Fitting a nanobody to uroporphyrinogen-III synthase

A leucine on a helix of Bradyrhizobium uroporphyrinogen-III synthase sits at the center of this site, and the starting nanobody surrounds it with side chains from both its framework and its binding loops, the CDRs. All the structures and effects described here are model predictions, and none has been tested by experiment.

The target sequence is: MVALVLARPEINSLSDLNNKNIAITEKQSASSGRVSAALMAAGAAEVQFSEVKTSAIDRLMSGEVAAAVLLASREAADLFPELAGFRTFRVPLTQKARL

The starting nanobody is: QVQLQESGGGLVQAGGSLRLTCALSERLSGNYILGWFRQPPGKEREFVASLGLLFGPTHYTDSVKGRFTISRDNAENTLYLQMNSLKTEDTAVYYCAALNFDGPIDNPEDFYWGQGTQVTVSS

The predicted pose of the binder on its target:
């Protein structure tokens, strides 16, 4: 499982998302804690999630958020192109290990 | 429901060329990304190339850059993979895929696969 973080062009690294508003769909919002933990590890200690009913990408393109998060399988993430005018970060999500 | 059907596979000598075709059951627009994957014998399926309908940029795995070209013909509802300078390492079952990124990406109903076409590159 991978979190695709699509960000505005001024976001040069994941740490630049600190104190920014990030869109996630309601269907994926149960995973927002794992996304937040992964962003914190990458240097974005505080992020604010906006849960949207429809497309998180549309909220990014409208300028309402600094980034959009899409949870994807590895193969779906591989298909996703670089979007002209946006930054794309691929953040692996660590599953809790059962040992 | 989008259905995909690959064709154009076959046996070809190393250094040769082959053009794969993916027929789509309906005209796609806007929020789709189209792509090719391949599964070499005894290995996991791997990404080859992608093309976004709205965004336009093509994307290739490193091992095929400069040799393979993804394209489409919107009038024919067809996706292509032009494969030049083929190597024995390119031997695989090739799959076309379509992803609707307007919904959750991890939803199986938004990620559609063809059944595959065999490509065999002999030395």

Numbering runs sequentially along each chain and follows no antibody scheme. That central leucine is the target's Leu79, met by the nanobody's Ile33, Phe37, Phe47, Ser50, Leu99 and Phe111. Nearby, the target's Glu75 forms a salt bridge with the nanobody's Arg45. Each mutant is built from and compared with the best design so far, called the reference.

The first mutant, Pro108→Glu in CDR3, is predicted to leave binding about the same. Neither side chain makes a lasting contact with the target, and although the nanobody's Ile105 loses the target's Ala76, this seems to cost little. The starting design remains the reference.

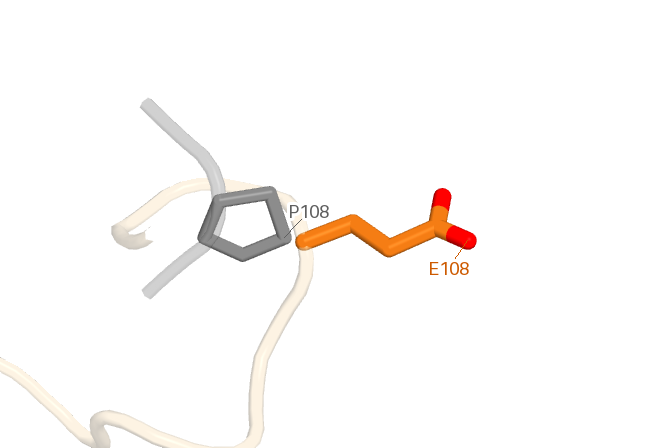
Pro108→Glu has no target residue close enough to draw; close-ups show the old side chain in gray, the new one in orange and any target residues in blue. Only one of the repeated predictions is pictured each time, with dashes for its possible hydrogen bonds; a bond that most other predictions lack is treated as absent in the text.

Ile33→Tyr, in CDR1, is predicted to weaken binding. The isoleucine rests against the target's Leu79, Phe80 and Pro81. The mutant cannot be placed reliably on the target, so its contacts are unknown, but a large ring with a polar tip may fit this nonpolar patch poorly.

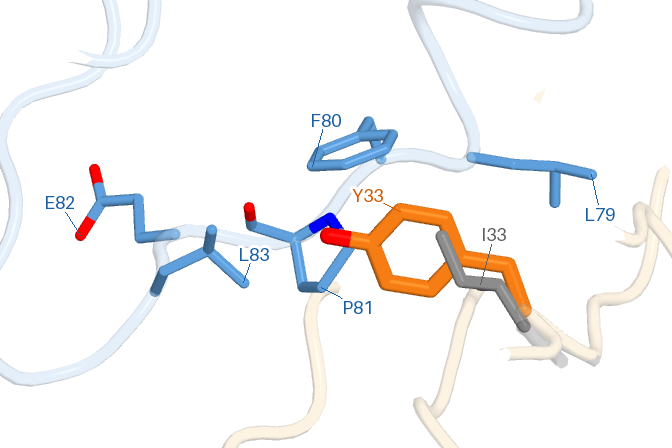
Ile33→Tyr, laid onto the earlier design's pose, is shown with target residues Leu79 through Leu83.

With Leu99→Val in CDR3, predicted binding is essentially unchanged. The shorter side chain keeps the target's Leu79 but no longer reaches Ala76, while the nanobody's His59 picks up the target's Pro81. The loss and gain may offset each other, and the reference keeps Leu99.

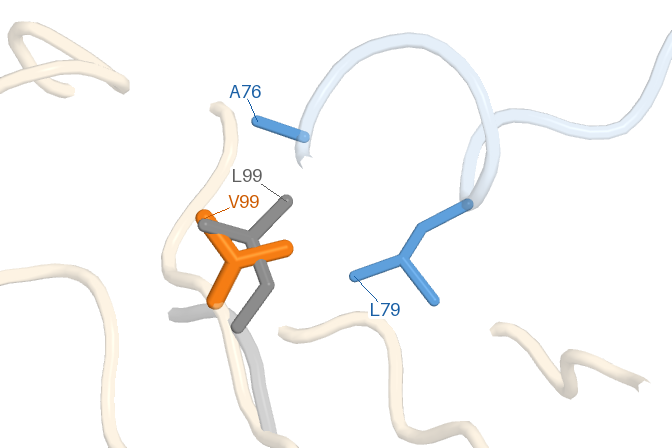
Leu99→Val is shown with the target's Ala76 and Leu79.

Leu34→Asp + Phe111→Arg is expected to hurt. Leu34 in CDR1 only grazes the target's Leu79, whereas Phe111 in CDR3 covers its Glu75, Ala76 and Leu79. Both changes replace a hydrophobic side chain with a charged one, but the mutant's placement is uncertain and neither can be singled out.

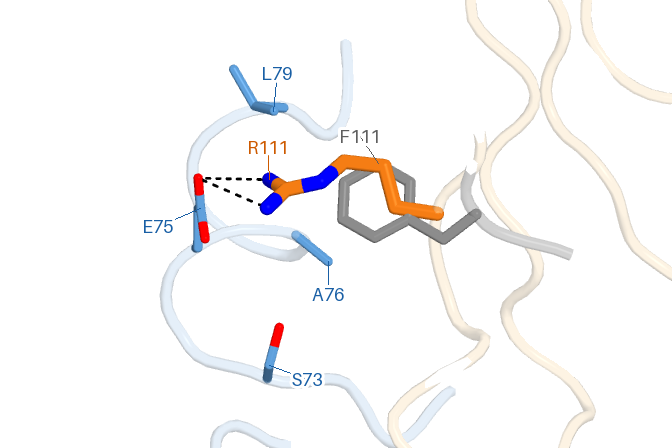
Phe111→Arg is shown with the target's Ser73, Glu75, Ala76 and Leu79.

Phe111→Lys is predicted to destabilize the complex. A positive charge might seem a natural partner for the target's Glu75, yet no dependable binding geometry emerges. Nonpolar cover for the target's Ala76 and Leu79 is probably worth more here than a possible salt bridge.

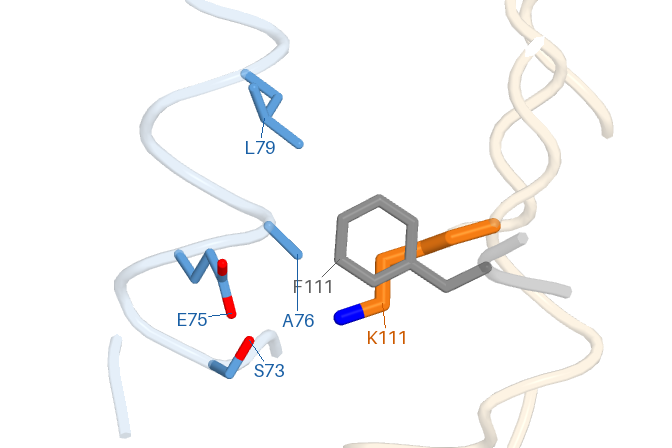
Phe111→Lys appears beside the target's Ser73, Glu75, Ala76 and Leu79.

The CDR3 mutant Phe101→Gln is expected to be a weaker binder. The original ring lies against the target's Ile57 and Phe80. Where the glutamine would sit is unclear, but a polar amide is probably a poor partner for those two hydrophobic residues.

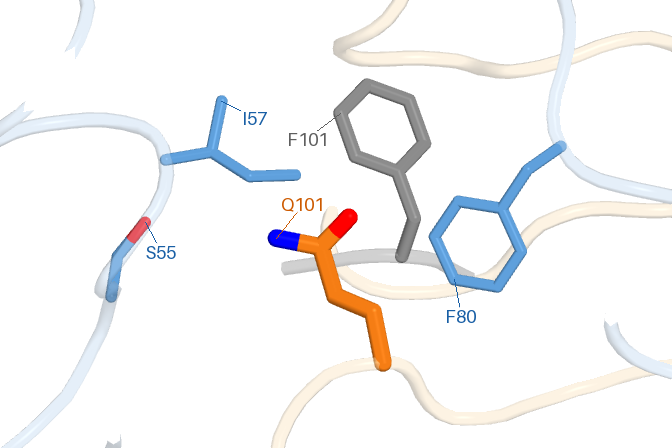
Phe101→Gln is shown with the target's Ser55, Ile57 and Phe80.

Asp106→Thr, also in CDR3, is predicted to weaken binding. The aspartate touches the target's Met1, and the mutant has no trustworthy pose to compare, so the contacts do not explain the result. The reference is still the starting design.

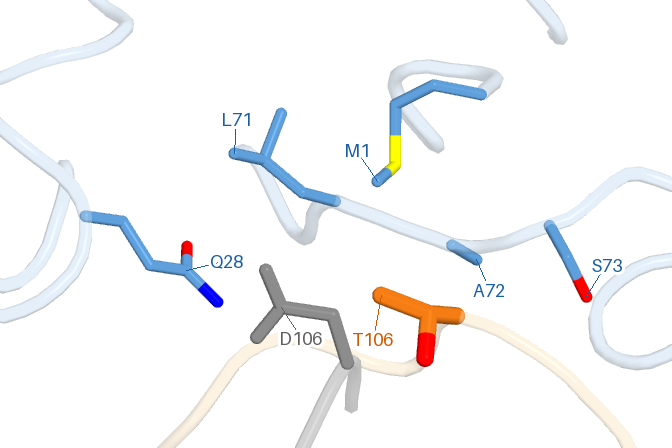
Asp106→Thr is shown with the target's Met1, Gln28, Leu71, Ala72 and Ser73.

Pro57→Ala + Pro108→Glu is predicted to stabilize the complex. In CDR2, position 57 shifts its contact from the target's Glu82 to Pro81, which the nanobody's His59 now meets too. Glu108 still has no steady partner. Since it made little difference alone, the alanine is the likelier cause, perhaps because removing proline's rigid ring lets CDR2 settle. Both changes enter the reference.

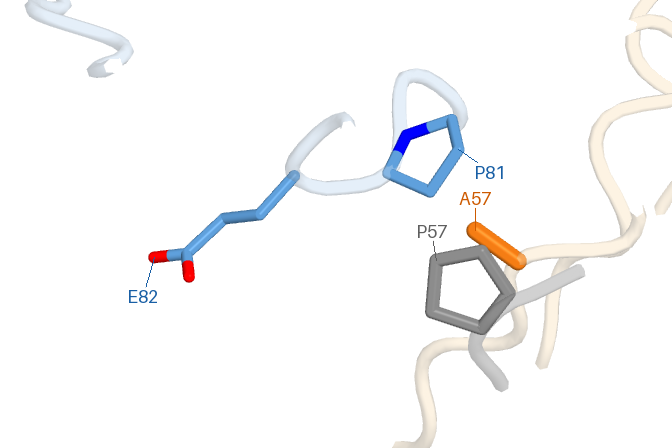
Pro57→Ala appears beside the target's Pro81 and Glu82.

Phe111→Ile is predicted to strengthen binding greatly. Isoleucine touches the same target residues as the ring did, Glu75, Ala76 and Leu79, so the differences lie elsewhere. The nanobody's Phe101 gains a backbone hydrogen bond to the target's Gln28 and a contact with its Leu70, and the neighboring Asp102 reaches the target's Thr25.

In exchange, the nanobody's Ile33, Ile105 and Asp106 let go of the target's Pro81, Leu70 and Met1, respectively. A smaller hydrophobic side chain at the base of CDR3 plausibly lets the whole loop seat better. This mutant becomes the reference.

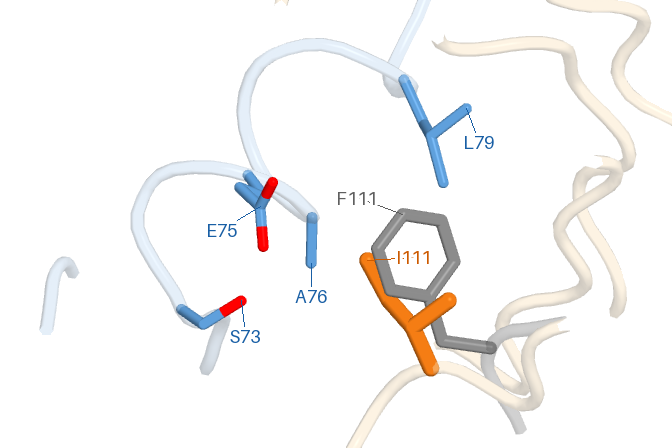
Phe111→Ile is shown with the target's Ser73, Glu75, Ala76 and Leu79.

Phe101→Tyr + Gly103→Lys is expected to hurt. Tyrosine keeps the target's Ile57 and Phe80 but loses Leu70, and both CDR3 positions give up their backbone hydrogen bonds to the target's Gln28, which the lysine merely brushes. The nanobody's Asp102 and Asp110 also part from the target's Thr25 and Ser73. Either the added hydroxyl or the loss of glycine's flexibility could be responsible.

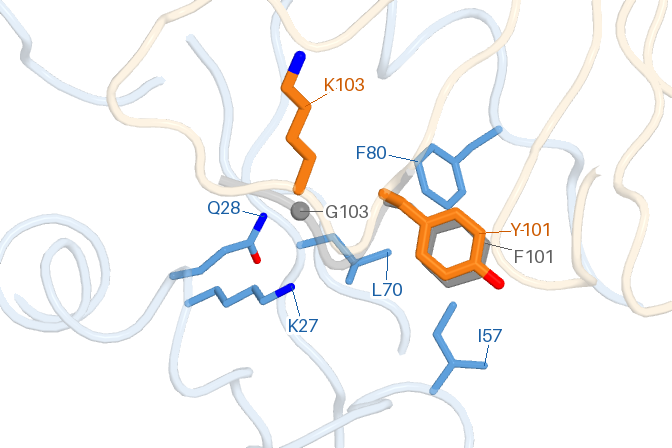
Phe101→Tyr + Gly103→Lys is shown with the target's Lys27, Gln28, Ile57, Leu70 and Phe80.

Phe101→Val is predicted to destabilize the complex. Valine still meets the target's Ile57 and Phe80, but the contacts with Leu70, Thr25 and Ser73 disappear, along with the hydrogen bonds to Gln28. Here this happens with the nanobody's Gly103 intact, suggesting that the phenyl ring helps hold the surrounding backbone in place.

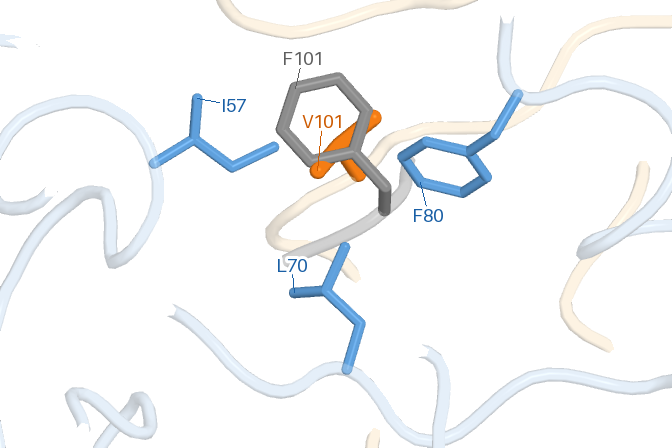
Phe101→Val appears beside the target's Ile57, Leu70 and Phe80.

A weaker binder is expected from Ile105→Leu in CDR3. In the reference, isoleucine lies against the target's Met1, Leu71 and Ala72, while leucine meets Leu70 and Ala72. The nanobody's Phe101 loses the target's Leu70 and Gln28, and its Asp102 loses the target's Thr25. Moving a side-chain branch may be enough to nudge Phe101 out of position.

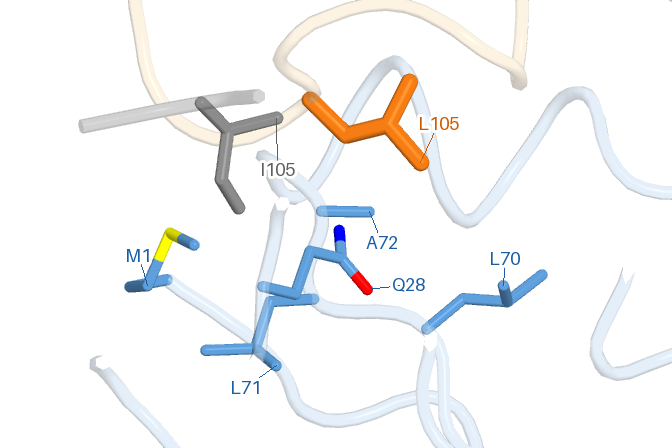
Ile105→Leu is shown with the target's Met1, Gln28, Leu70, Leu71 and Ala72.

Phe55→Asn, in CDR2, is predicted to weaken binding. The ring spans the target's Met61 and Leu83, whereas the small, polar asparagine only skims Leu83. Lost hydrophobic contact is the likely cause, although CDR3 also slips, with Phe101 and Asp102 losing the same contacts as in the previous mutant.

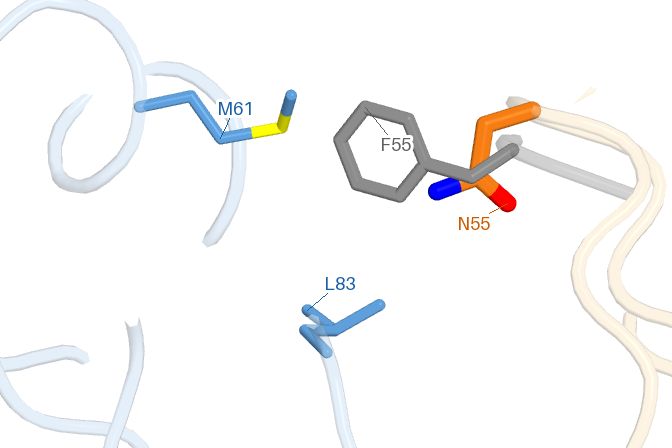
Phe55→Asn is shown with the target's Met61 and Leu83.

Ile111→Trp is expected to hurt badly. Isoleucine fits against the target's Glu75, Ala76 and Leu79, but the tryptophan mutant has no reliable placement. Isoleucine, phenylalanine and tryptophan fare worse in order of increasing size, which suggests that room beside this helix is limited.

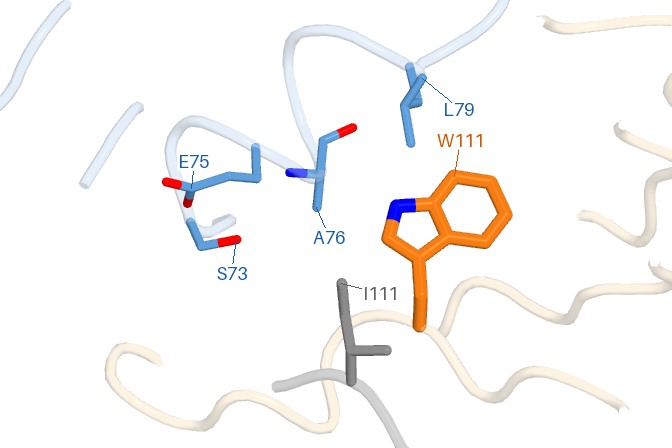
Ile111→Trp appears beside the target's Ser73, Glu75, Ala76 and Leu79.

Ile105→Phe is predicted to destabilize the complex. The ring keeps the target's Leu71 and Ala72 but trades Met1 for Leu70. Although the nanobody's Ile33 regains the target's Pro81, its Phe101 and Asp102 suffer the same losses as with leucine at 105. Both replacements may compete with Phe101 for the target's Leu70.

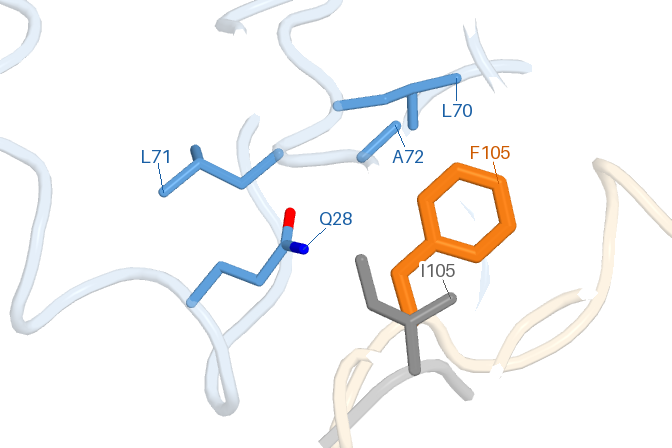
Ile105→Phe, with the old binder laid onto the new pose, is shown with the target's Gln28, Leu70, Leu71 and Ala72.

The CDR2 mutant Gly52→Phe is expected to be a much stronger binder. Glycine makes no lasting contact, while the new ring lies across the target's Phe80, Pro81 and Leu83, probably filling an empty hydrophobic space. The nanobody's Phe55 also reaches the target's Phe86, and its Glu108 gains a hydrogen bond to the backbone of the target's Met1, though its Ile111 loses the target's Leu79. Phe52 joins the reference.

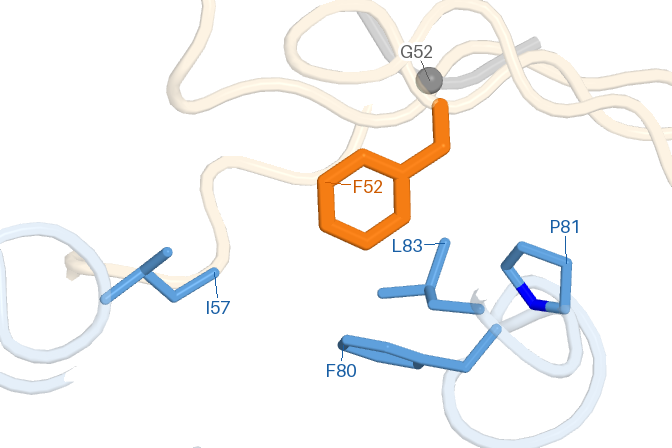
Gly52→Phe is shown with the target's Ile57, Phe80, Pro81 and Leu83.

Asp102→Asn in CDR3 is expected to make little difference. Asparagine stays against the target's Thr25 but lacks the backbone hydrogen bond to it. Neither that bond nor the negative charge appears essential, and the reference keeps its aspartate.

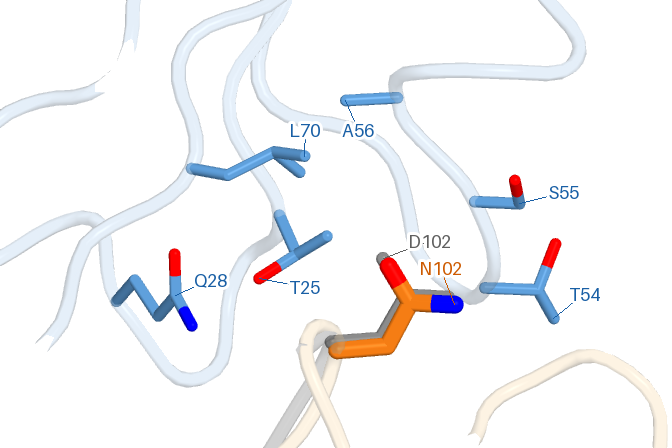
Asp102→Asn is shown with the target's Thr25, Gln28, Thr54, Ser55, Ala56 and Leu70.

Ile105→Met leaves predicted binding about level. Methionine preserves the contacts with the target's Met1, Leu71 and Ala72 and adds Ser73. Unlike leucine and phenylalanine, this flexible chain stays off the target's Leu70, which may be why it is tolerated. The reference is unchanged.

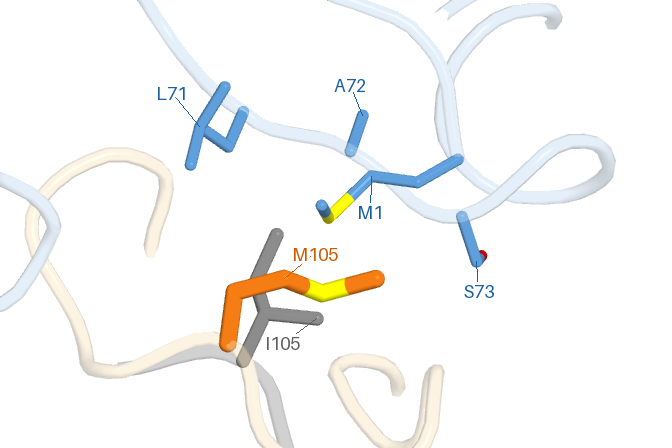
Ile105→Met appears beside the target's Met1, Leu71, Ala72 and Ser73.

Ile105→Leu + Glu108→Leu is predicted to weaken binding sharply. Leu105 leaves the target's Met1, Leu71 and Ala72 and only grazes Gln28. Leu108 loses the glutamate's hydrogen bond to the target's Met1 and its contacts with Met1 and Ser73. The nanobody's Asp102 moves from the target's Thr25 to Ser55, while its Leu99 and Phe101 lose the target's Phe80 and Gln28, respectively. Leu105 was already unfavorable in an earlier reference, so the share due to Leu108 is uncertain.

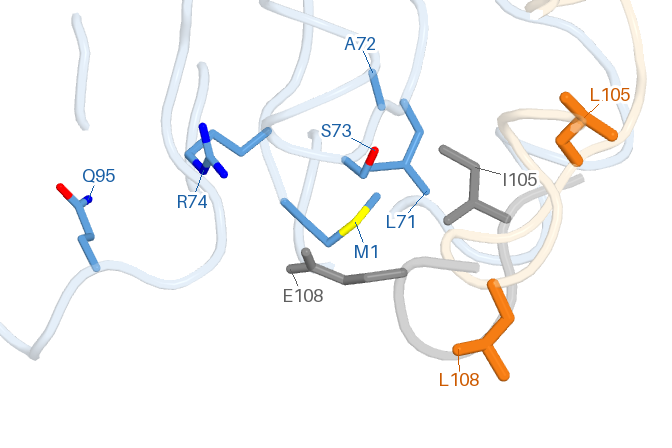
Ile105→Leu + Glu108→Leu is shown with the target's Met1, Leu71, Ala72, Ser73, Arg74 and Gln95.

The best design overall carries Gly52→Phe + Pro57→Ala + Pro108→Glu + Phe111→Ile. Its interface is modelled with confidence, and it is expected to be a far stronger binder than the starting nanobody.

Its sequence is: QVQLQESGGGLVQAGGSLRLTCALSERLSGNYILGWFRQPPGKEREFVASLFLLFGATHYTDSVKGRFTISRDNAENTLYLQMNSLKTEDTAVYYCAALNFDGPIDNEEDIYWGQGTQVTVSS

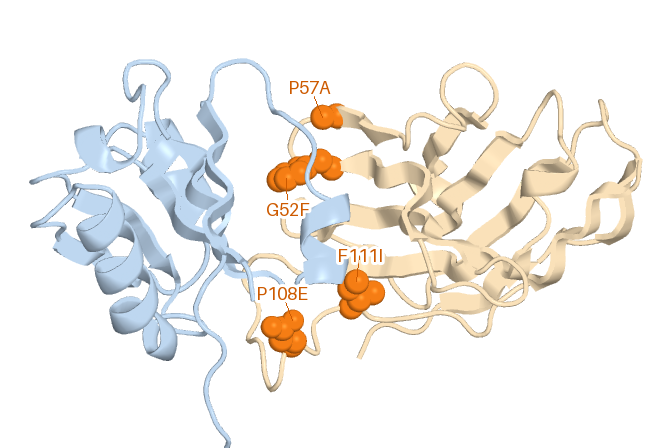
The whole final complex has the target in pale blue and the nanobody in pale orange, with side chains that differ from the start as orange spheres.

Against this target, the predictions favor broad hydrophobic cover over its Leu79, Phe80, Pro81 and Leu83. The nanobody supplies it with aliphatic side chains at 33 and 99, framework rings at 37 and 47, and phenylalanines at 52 and 55, with alanine apparently preferable to proline at 57. Its Arg45 and Ser50, never varied here, add a salt bridge and a hydrogen bond.

In CDR3, the predictions favor phenylalanine at 101, isoleucine or methionine at 105, and a compact hydrophobic residue such as isoleucine at 111. Gly103 and Glu108 make hydrogen bonds that seem worth keeping, though their separate contributions are unresolved. The choices to avoid are tyrosine at 33, polar side chains at 55 or 101, valine at 101, leucine or phenylalanine at 105, threonine at 106, and positive charge or a bulky ring at 111.